Researcher: The target is a ribosomal L7Ae/L30e/S12e/Gadd45 family protein from Proteinivorax.

Target sequence: MISLLGFARKAGKLSLGSTAVEKSIKAKKAKLIIITEDASNNTKDNFYKKANSMHIPIIEKFNQKQLGNALGKSNTTVVSIVDKGFAKAILKKWEGGKYSVE

Starting nanobody, numbered sequentially along the chain: QVQLVESGGGLVQAGGTLKLSCAASGSISYLFWMAWYRQAPGKQRELVASIVGSKYIYYADSVKGRFTISKDNAENTLYLRMNSLKPEDTAVYYCKALALTPDDIDDYWGQGTQVTVSS

Here is the predicted structure of the unmutated complex.
Amino acid sequence: MISLLGFARKAGKLSLGSTAVEKSIKAKKAKLIIITEDASNNTKDNFYKKANSMHIPIIEKFNQKQLGNALGKSNTTVVSIVDKGFAKAILKKWEGGKYSVE
Amino acid sequence: QVQLVESGGGLVQAGGTLKLSCAASGSISYLFWMAWYRQAPGKQRELVASIVGSKYIYYADSVKGRFTISKDNAENTLYLRMNSLKPEDTAVYYCKALALTPDDIDDYWGQGTQVTVSS
């Protein structure tokens, strides 16, 4: 799953950080939101609310360190995928590793 | 294919209680959020309550404090407990979900269940 994030970024299909993700949501470009498990409650509440309101899938995965290392930007707690093809591919890999009853 | 089936509607006196259920079934890989909407005759369908994952819950102001949304993850079933019902709560109540299936990510609607509150 991490490698798909790297490919999405190289293809210009990834928005990094709260401001860029909010812009992608308002522009109706966001197809998937990924928020880190260690994001603050305020950050989670904000993006869960926006995801609910805009009917955008949102998942919790990684921590800030994992995401920052993979994408070369420290302190990143939220990203969006602005391409449906990448979003589907990422969700299929997340589904294959997801907790079936949680 | 995802199916949402509502149940628990009916006729109730003002001040009464009803509990609605929405069972989700089919080829569901994940449910991102589920919600209750309602539509009174001649009005637009409005959001009543929603739950995203198991964490974020929203209520419309008109039902806050009277209605409780909850979800049973083991059964993929959404509930709406409606207390202190008023005639203005009369509507068809619809379940909606954003779901991942093997084919796509999409919105799904139930067929609705009638709630009628008499004075």

Modeller: All structures and outcomes here are computed predictions, not measurements.

Researcher: The first candidate changes the binder's Tyr30 to Trp in CDR1 and Ser50 to Gly in CDR2. Tyr30 rests against the target's Trp94, and Ser50 hydrogen-bonds to its Asn52. Would this be preferred over the starting design?

Modeller: No, the start is predicted to bind better and remains the baseline. The candidate has no reliable placement. Glycine cannot make serine's side-chain bond, though the bulkier tryptophan could also be responsible.

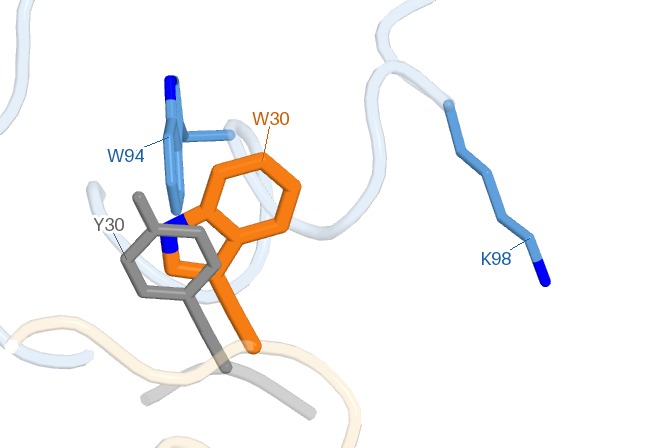
Tyr30 to Trp near the target's Trp94 and Lys98, with the old side chain gray, the new one orange and target residues blue. Throughout, dashed lines are the polar contacts of just the one model drawn; only those that persist from model to model count as bonds in the text.

Researcher: Within CDR1, take Ser29 to Ile, Tyr30 to Gly and Phe32 to Tyr. Ser29 touches the target's Glu95, Tyr30 its Trp94, and Phe32 its Pro57 and Leu91. Is binding gained or reduced?

Modeller: Gained, by a large predicted margin, so all three enter the baseline. Ile29 lies against Glu95, which Gly30 only grazes. Tyr32 keeps the ring contacts and adds packing and a hydrogen bond with Glu95. The binder's Leu100 shifts from Glu95 to Lys92, and its Asp104 loses a salt bridge to Lys88. The new hydroxyl plausibly helps, but its share cannot be separated.

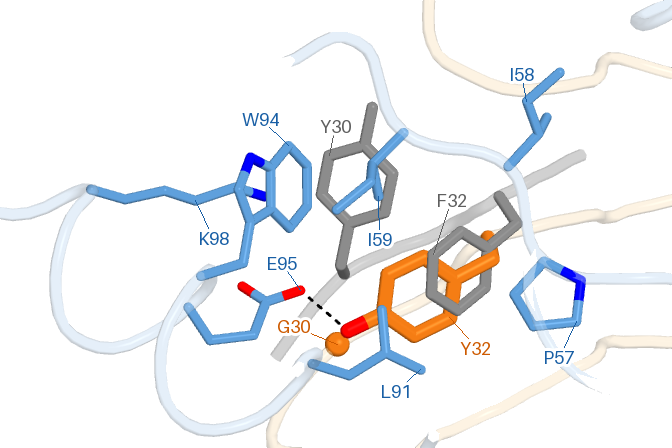
Phe32 to Tyr and Tyr30 to Gly, with the target's Pro57, Leu91, Trp94 and Glu95.

Researcher: Evaluate Tyr32 to Trp with Lys96 to Tyr. Tyr32 holds those new contacts, and Lys96 in CDR3 hydrogen-bonds to the target's His55.

Modeller: It probably falls far below the baseline, with no dependable modelled complex. Tryptophan may not reproduce the hydroxyl's reach to Glu95, and a rigid ring may suit position 96 less than flexible lysine.

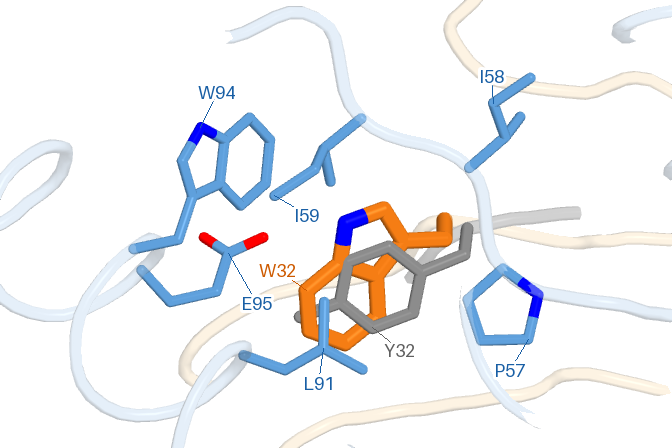
Tyr32 to Trp among the target's Pro57, Leu91, Trp94 and Glu95.

Researcher: Next come Tyr58 to Ile in CDR2 and Pro102 to Ala in CDR3. Tyr58 lies on the target's Lys49 and Asn52 and hydrogen-bonds to the Lys49 backbone. Pro102's backbone bonds to the target's Lys92. Better, worse or tie?

Modeller: Worse, in the prediction. Ala102 keeps the backbone bond, but Ile58 only brushes its neighbours, and the binder's Trp33 loses its hydrogen bonds to Asn52. Tyrosine's reach and hydroxyl are probably missed.

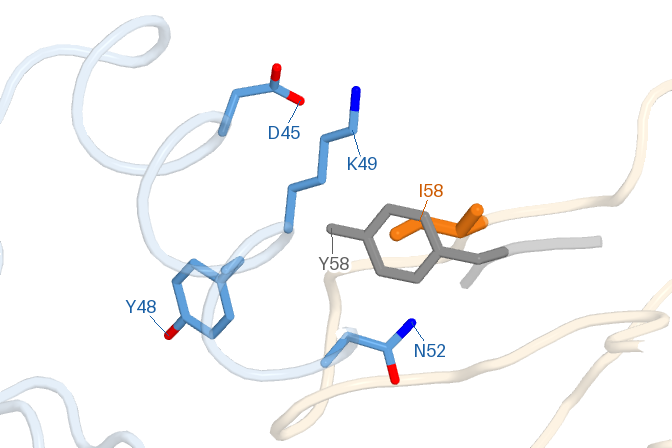
Tyr58 to Ile beside the target's Tyr48, Lys49 and Asn52.

Researcher: Try Tyr58 to Arg with Ile105 to Pro. Tyr58 still sits on Lys49 and Asn52, while Ile105 in CDR3 contacts the target's Pro57, Lys84 and Lys88. Is this worse at binding?

Modeller: Yes, it is predicted to be much worse, and its position is uncertain. Arginine would bring positive charge near Lys49, and proline might distort CDR3.

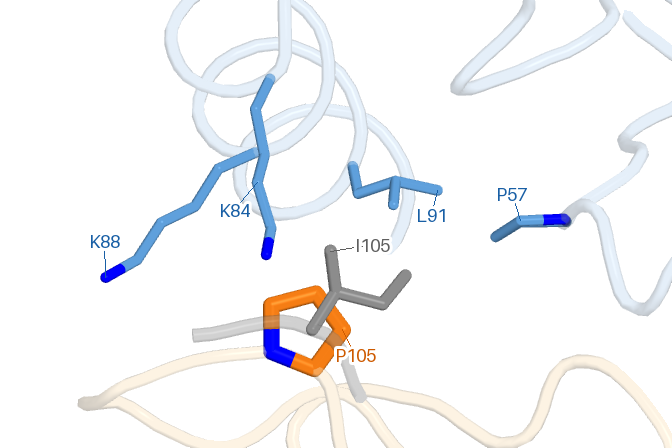
Ile105 to Pro near the target's Pro57, Lys84, Lys88 and Leu91.

Researcher: Would Gly30 to Asn with Trp33 to Tyr be preferred? Gly30 grazes the target's Glu95, while Trp33 lies against its His55 and hydrogen-bonds to both the side chain and backbone of its Asn52.

Modeller: No, the baseline is expected to bind far better. Asn30 gains a hydrogen bond to Glu95, but Tyr33 keeps only the His55 contact, and the binder's Lys96 loses its bond to His55. The new bond apparently cannot offset the losses around Trp33.

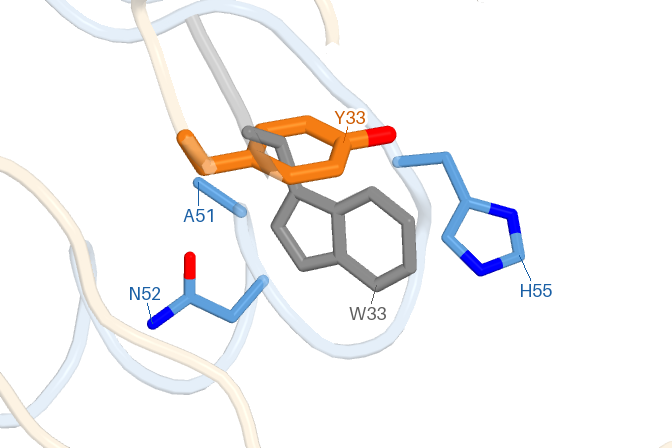
Trp33 to Tyr with the target's Ala51, Asn52 and His55.

Researcher: Consider Tyr32 to Glu and Leu100 to Thr. Both old residues touch the target's Leu91, with Tyr32 also reaching Pro57 and Glu95, and Leu100 reaching Lys92. Is binding gained or reduced?

Modeller: Sharply reduced, the prediction says, with no trustworthy arrangement. Both replacements probably strip nonpolar cover from Leu91, and Glu32 could repel Glu95.

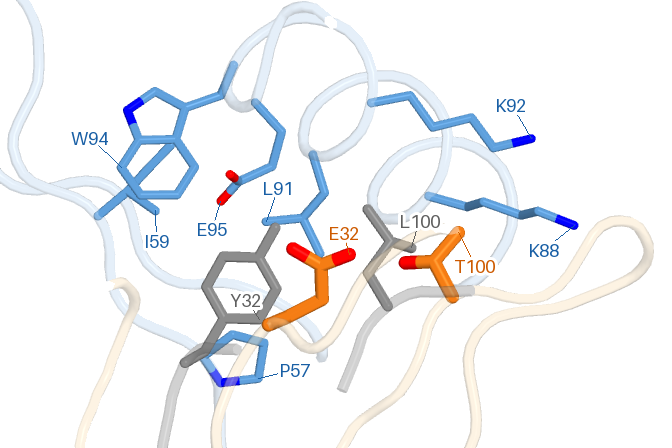
Tyr32 to Glu and Leu100 to Thr around the target's Pro57, Leu91, Lys92 and Glu95.

Researcher: Evaluate Gly30 to Asp with Val52 to Leu. Gly30 is just within reach of the target's Glu95, and Val52 in CDR2 sits against its Tyr48 and Asn52.

Modeller: It probably underperforms badly, and no convincing complex emerges. Aspartate near Glu95 may be repelled, or leucine's branching may fit poorly.

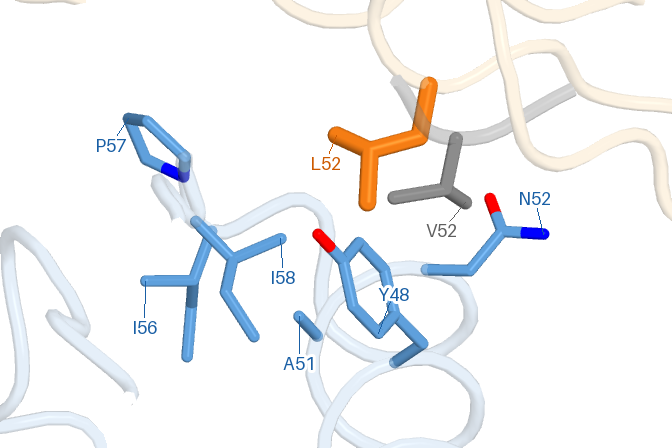
Val52 to Leu near the target's Tyr48, Ala51, Asn52 and Ile58.

Researcher: Now take Val52 to Met, at that same Tyr48 and Asn52 site, with Asp107 to Tyr. Asp107 in CDR3 scarcely meets the target's His55. Better, worse or tie?

Modeller: Far worse, as modelled. Yet Met52 extends to the target's Ala51 and Ile58, and Tyr107 lies against His55 and bonds to its backbone. The binder's Leu98 loses contact with Ile56, but the contacts do not explain so large a drop.

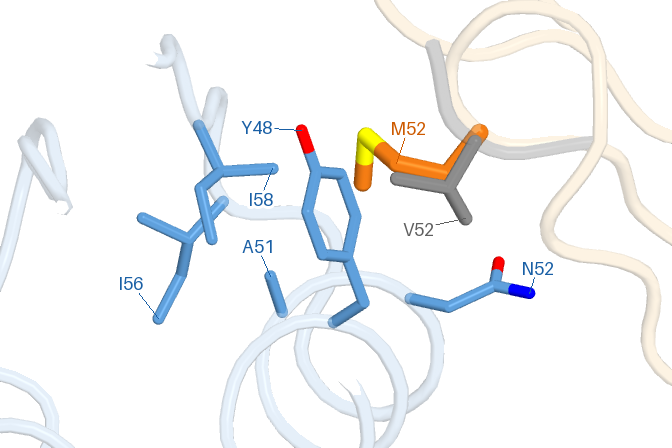
Val52 to Met with the target's Tyr48, Ala51, Asn52 and Ile58.

Researcher: What about Val52 to Ala and Lys55 to Arg, both in CDR2? Valine touches the target's Tyr48 and Asn52, and lysine now only skims its Glu60. Is this worse?

Modeller: No, predicted binding is comparable, and the baseline stays. Ala52 touches only Tyr48, and Arg55 finds no lasting partner. The binder's Trp33 trades its Asn52 hydrogen bonds for packing against Tyr48, Ala51 and Asn52, perhaps compensating for the smaller side chain.

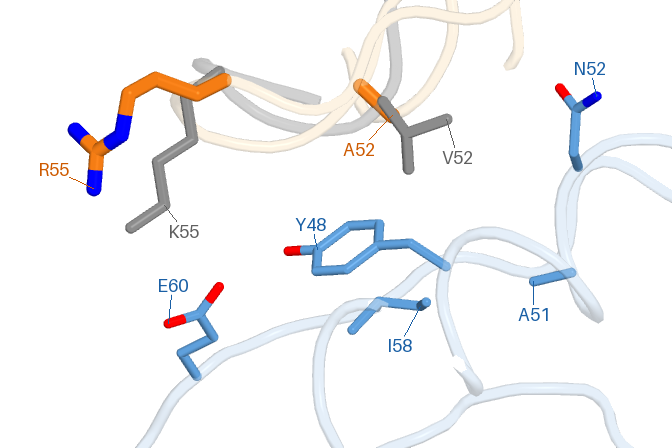
Val52 to Ala and Lys55 to Arg near the target's Tyr48, Asn52 and Glu60.

Researcher: Would Gly30 to Tyr, Trp33 to Leu and Lys55 to His be preferred? Gly30 and Lys55 lightly touch the target's Glu95 and Glu60 respectively, while Trp33 engages its Asn52 and His55.

Modeller: No, the prediction strongly favors the baseline and cannot place this candidate reliably. Leucine lacks tryptophan's broad face and hydrogen-bond donor, a plausible cause among the three changes.

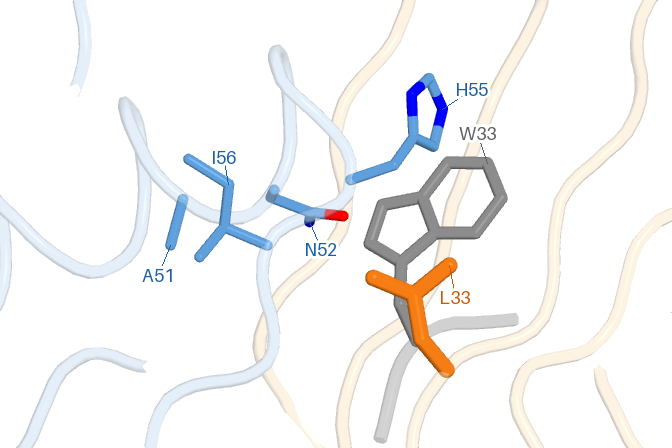
Trp33 to Leu beside the target's Ala51, Asn52, His55 and Ile56.

Researcher: Take Ser50 to Asn, Tyr58 to Asn and Asp104 to Trp. Ser50 bonds to the target's Asn52, Tyr58 covers its Lys49 and Asn52, and Asp104 in CDR3 forms a salt bridge with its Lys84. Is binding gained or reduced?

Modeller: Greatly reduced, as computed. Asn50 keeps its bond, but Asn58 hardly reaches the target. Trp104 lies across Lys84, Ala87 and Lys88, while the backbone bond from the binder's Pro102 moves from Lys92 to Lys88. The added packing seems unable to replace the charge pair and Tyr58's contacts.

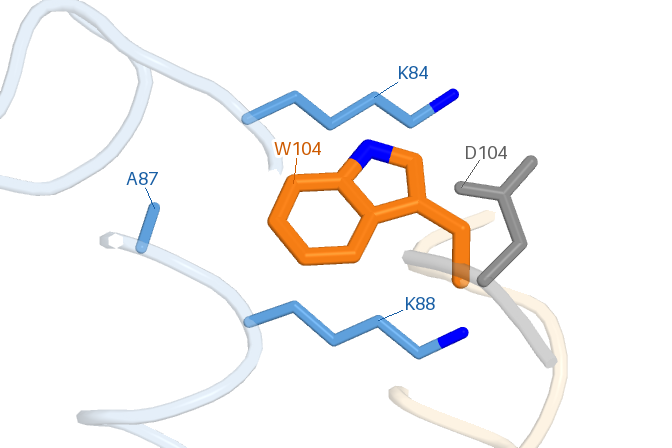
Asp104 to Trp with the target's Lys84, Ala87 and Lys88.

Researcher: Evaluate Tyr32 to Phe with Val52 to Phe. Tyr32 contacts the target's Pro57 and Leu91 and bonds to its Glu95, while Val52 meets its Tyr48 and Asn52.

Modeller: It probably does much worse, with no settled placement. Phe32 cannot make the Glu95 bond, but the starting design docks with that residue, so Phe52 may contribute too.

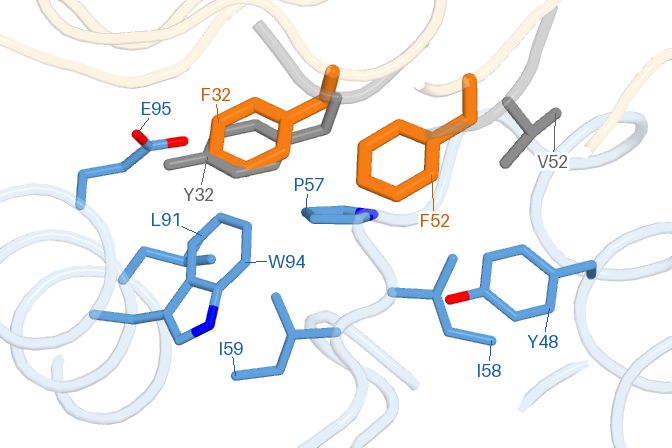
Tyr32 to Phe and Val52 to Phe, with the target's Tyr48, Pro57, Ile58, Leu91 and Glu95.

Researcher: In CDR3, try Leu98 to Met and Leu100 to Glu. Leu98 rests on the target's Ile56 and Pro57, and Leu100 on its Leu91 and Lys92. Better, worse or tie?

Modeller: Much worse in the prediction, and the binding geometry is doubtful. Glutamate might pair with Lys92, but it probably suits Leu91 poorly and could be repelled by the target's Glu95. Methionine's part is unclear.

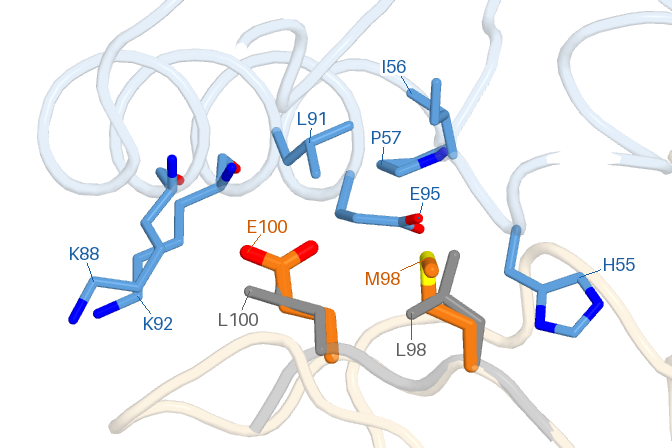
Leu98 to Met and Leu100 to Glu, laid onto the earlier design's pose, near the target's Ile56, Pro57, Leu91 and Lys92.

Researcher: Next are Val52 to Tyr and Pro102 to Thr. Val52 touches the target's Tyr48 and Asn52, and Pro102 bonds through its backbone to the target's Lys92. Is this worse?

Modeller: No, it is predicted to bind better, and both replacements join the baseline. Tyr52 lies against Tyr48 and Ile58 and hydrogen-bonds to the Ile58 backbone. Thr102 keeps the Lys92 bond. The binder's Trp33 again swaps its Asn52 bonds for packing on Tyr48, Ala51 and Asn52. A hydroxyl reaching the target's strand may distinguish tyrosine from leucine, methionine and phenylalanine, though Thr102 could also help.

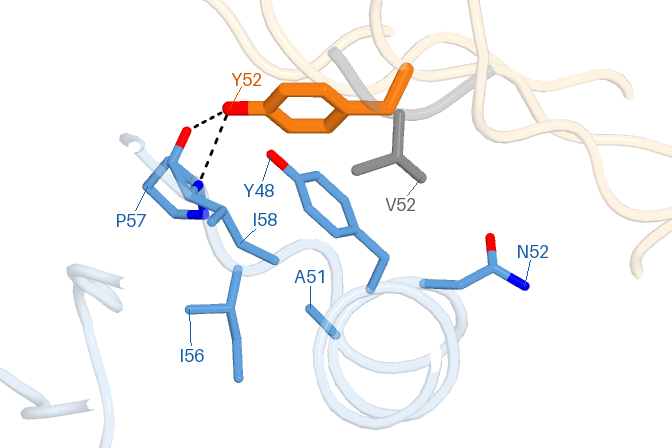
Val52 to Tyr with the target's Tyr48, Ala51, Asn52 and Ile58.

Researcher: Would Ile29 to Leu, Tyr52 to Val and Ile57 to Thr be preferred? Ile29 rests on the target's Glu95, Tyr52 engages its Tyr48 and Ile58, and Ile57 in CDR2 has no consistent contact.

Modeller: No, the baseline's predicted binding is far better. Leu29 and Thr57 make only glancing contacts, and Val52 gives up Ile58. The binder's Trp33 loses Tyr48, Ala51 and a bond to the target's Ile56 backbone. This suggests Tyr52 helps seat Trp33, without isolating its effect.

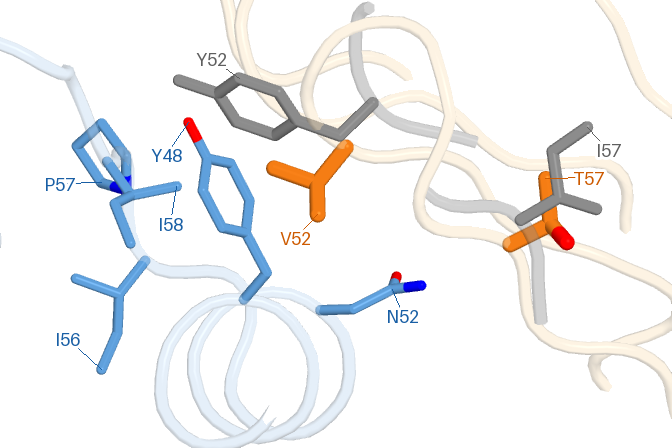
Tyr52 to Val and Ile57 to Thr near the target's Tyr48, Asn52 and Ile58.

Researcher: Consider Tyr32 to Leu, Tyr58 to Ser and Leu98 to Tyr. Tyr32 and Tyr58 hydrogen-bond to the target's Glu95 and Lys49 backbone respectively, and Leu98 shares its Pro57 with Tyr32. Is binding gained or reduced?

Modeller: It is expected to drop steeply, with no credible complex. Two rings that both pack and hydrogen-bond disappear, and Tyr98 may crowd Pro57.

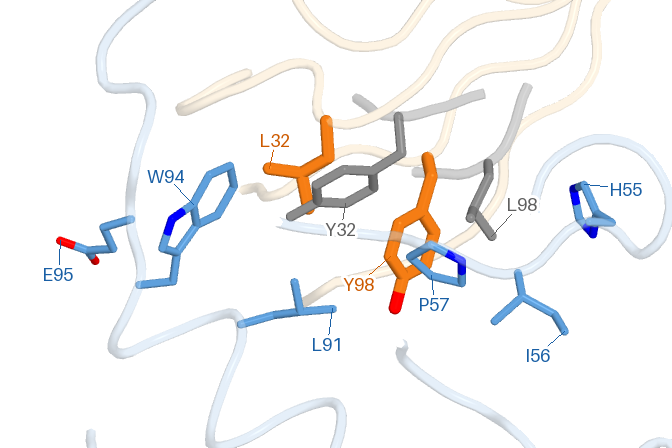
Tyr32 to Leu and Leu98 to Tyr around the target's Pro57, Leu91 and Glu95.

Researcher: Evaluate Tyr52 to Met, Tyr56 to Glu and Ile105 to Trp. Both CDR2 tyrosines touch the target's Tyr48, with Tyr52 also bonding to Ile58. Ile105 touches its Pro57 and bonds through the backbone to its Lys84.

Modeller: It probably underperforms by a wide margin. Glu56 adds contacts with Lys49 and Asn52, and Trp105 spreads onto Lys31, Ala87, Lys88 and Leu91. However, Met52 loses Tyr48 and the Ile58 bond, and the binder's Trp33 again loses Tyr48, Ala51 and Ile56. Those particular contacts seem to matter more than added surface.

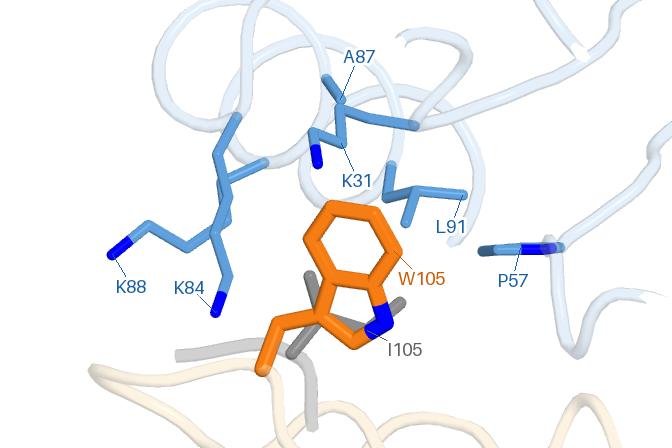
Ile105 to Trp with the target's Lys31, Pro57, Lys84, Ala87, Lys88 and Leu91.

Researcher: Which design is best overall?

Modeller: The one carrying Ser29 to Ile, Tyr30 to Gly, Phe32 to Tyr, Val52 to Tyr and Pro102 to Thr. It is predicted to bind far better than the start, with a confidently modelled interface.

Its sequence: QVQLVESGGGLVQAGGTLKLSCAASGSIIGLYWMAWYRQAPGKQRELVASIYGSKYIYYADSVKGRFTISKDNAENTLYLRMNSLKPEDTAVYYCKALALTTDDIDDYWGQGTQVTVSS

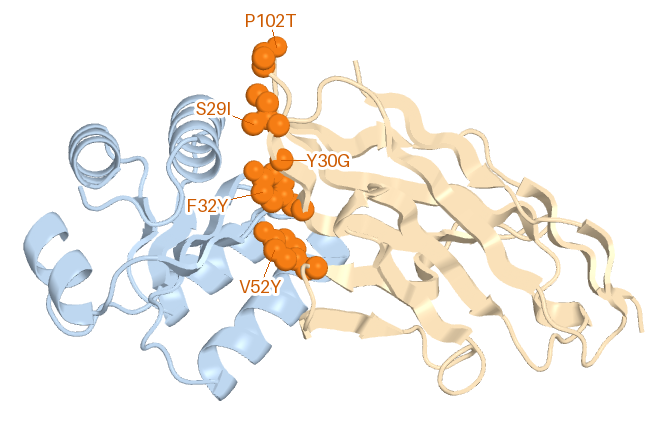
The whole final complex, with the target pale blue, the binder pale orange and side chains that differ from the start as orange spheres.

Researcher: What does this target want from a binder?

Modeller: The predictions favor aromatic side chains that also hydrogen-bond. The binder's Tyr32 covers the target's Pro57 and Leu91 while bonding to Glu95. Trp33, Tyr52 and Tyr58 lie along the target's helix from Tyr48 to Asn52 and bond to the backbones of Ile56, Ile58 and Lys49 respectively, with Ser50 bonding to Asn52.

In CDR1 they also favor Ile29 and a small Gly30. In CDR3 they favor nonpolar Leu98, Leu100 and Ile105 against the target's Pro57, Leu91 and Lys92, and acidic Asp104 opposite its Lys84. Position 102 bonds through its backbone with every side chain tried.

They disfavor removing those rings or hydroxyls, placing acids near the target's Glu95 or Leu91, and adding bulk merely to touch more surface. Since every candidate combines replacements, each single-position preference remains an inference.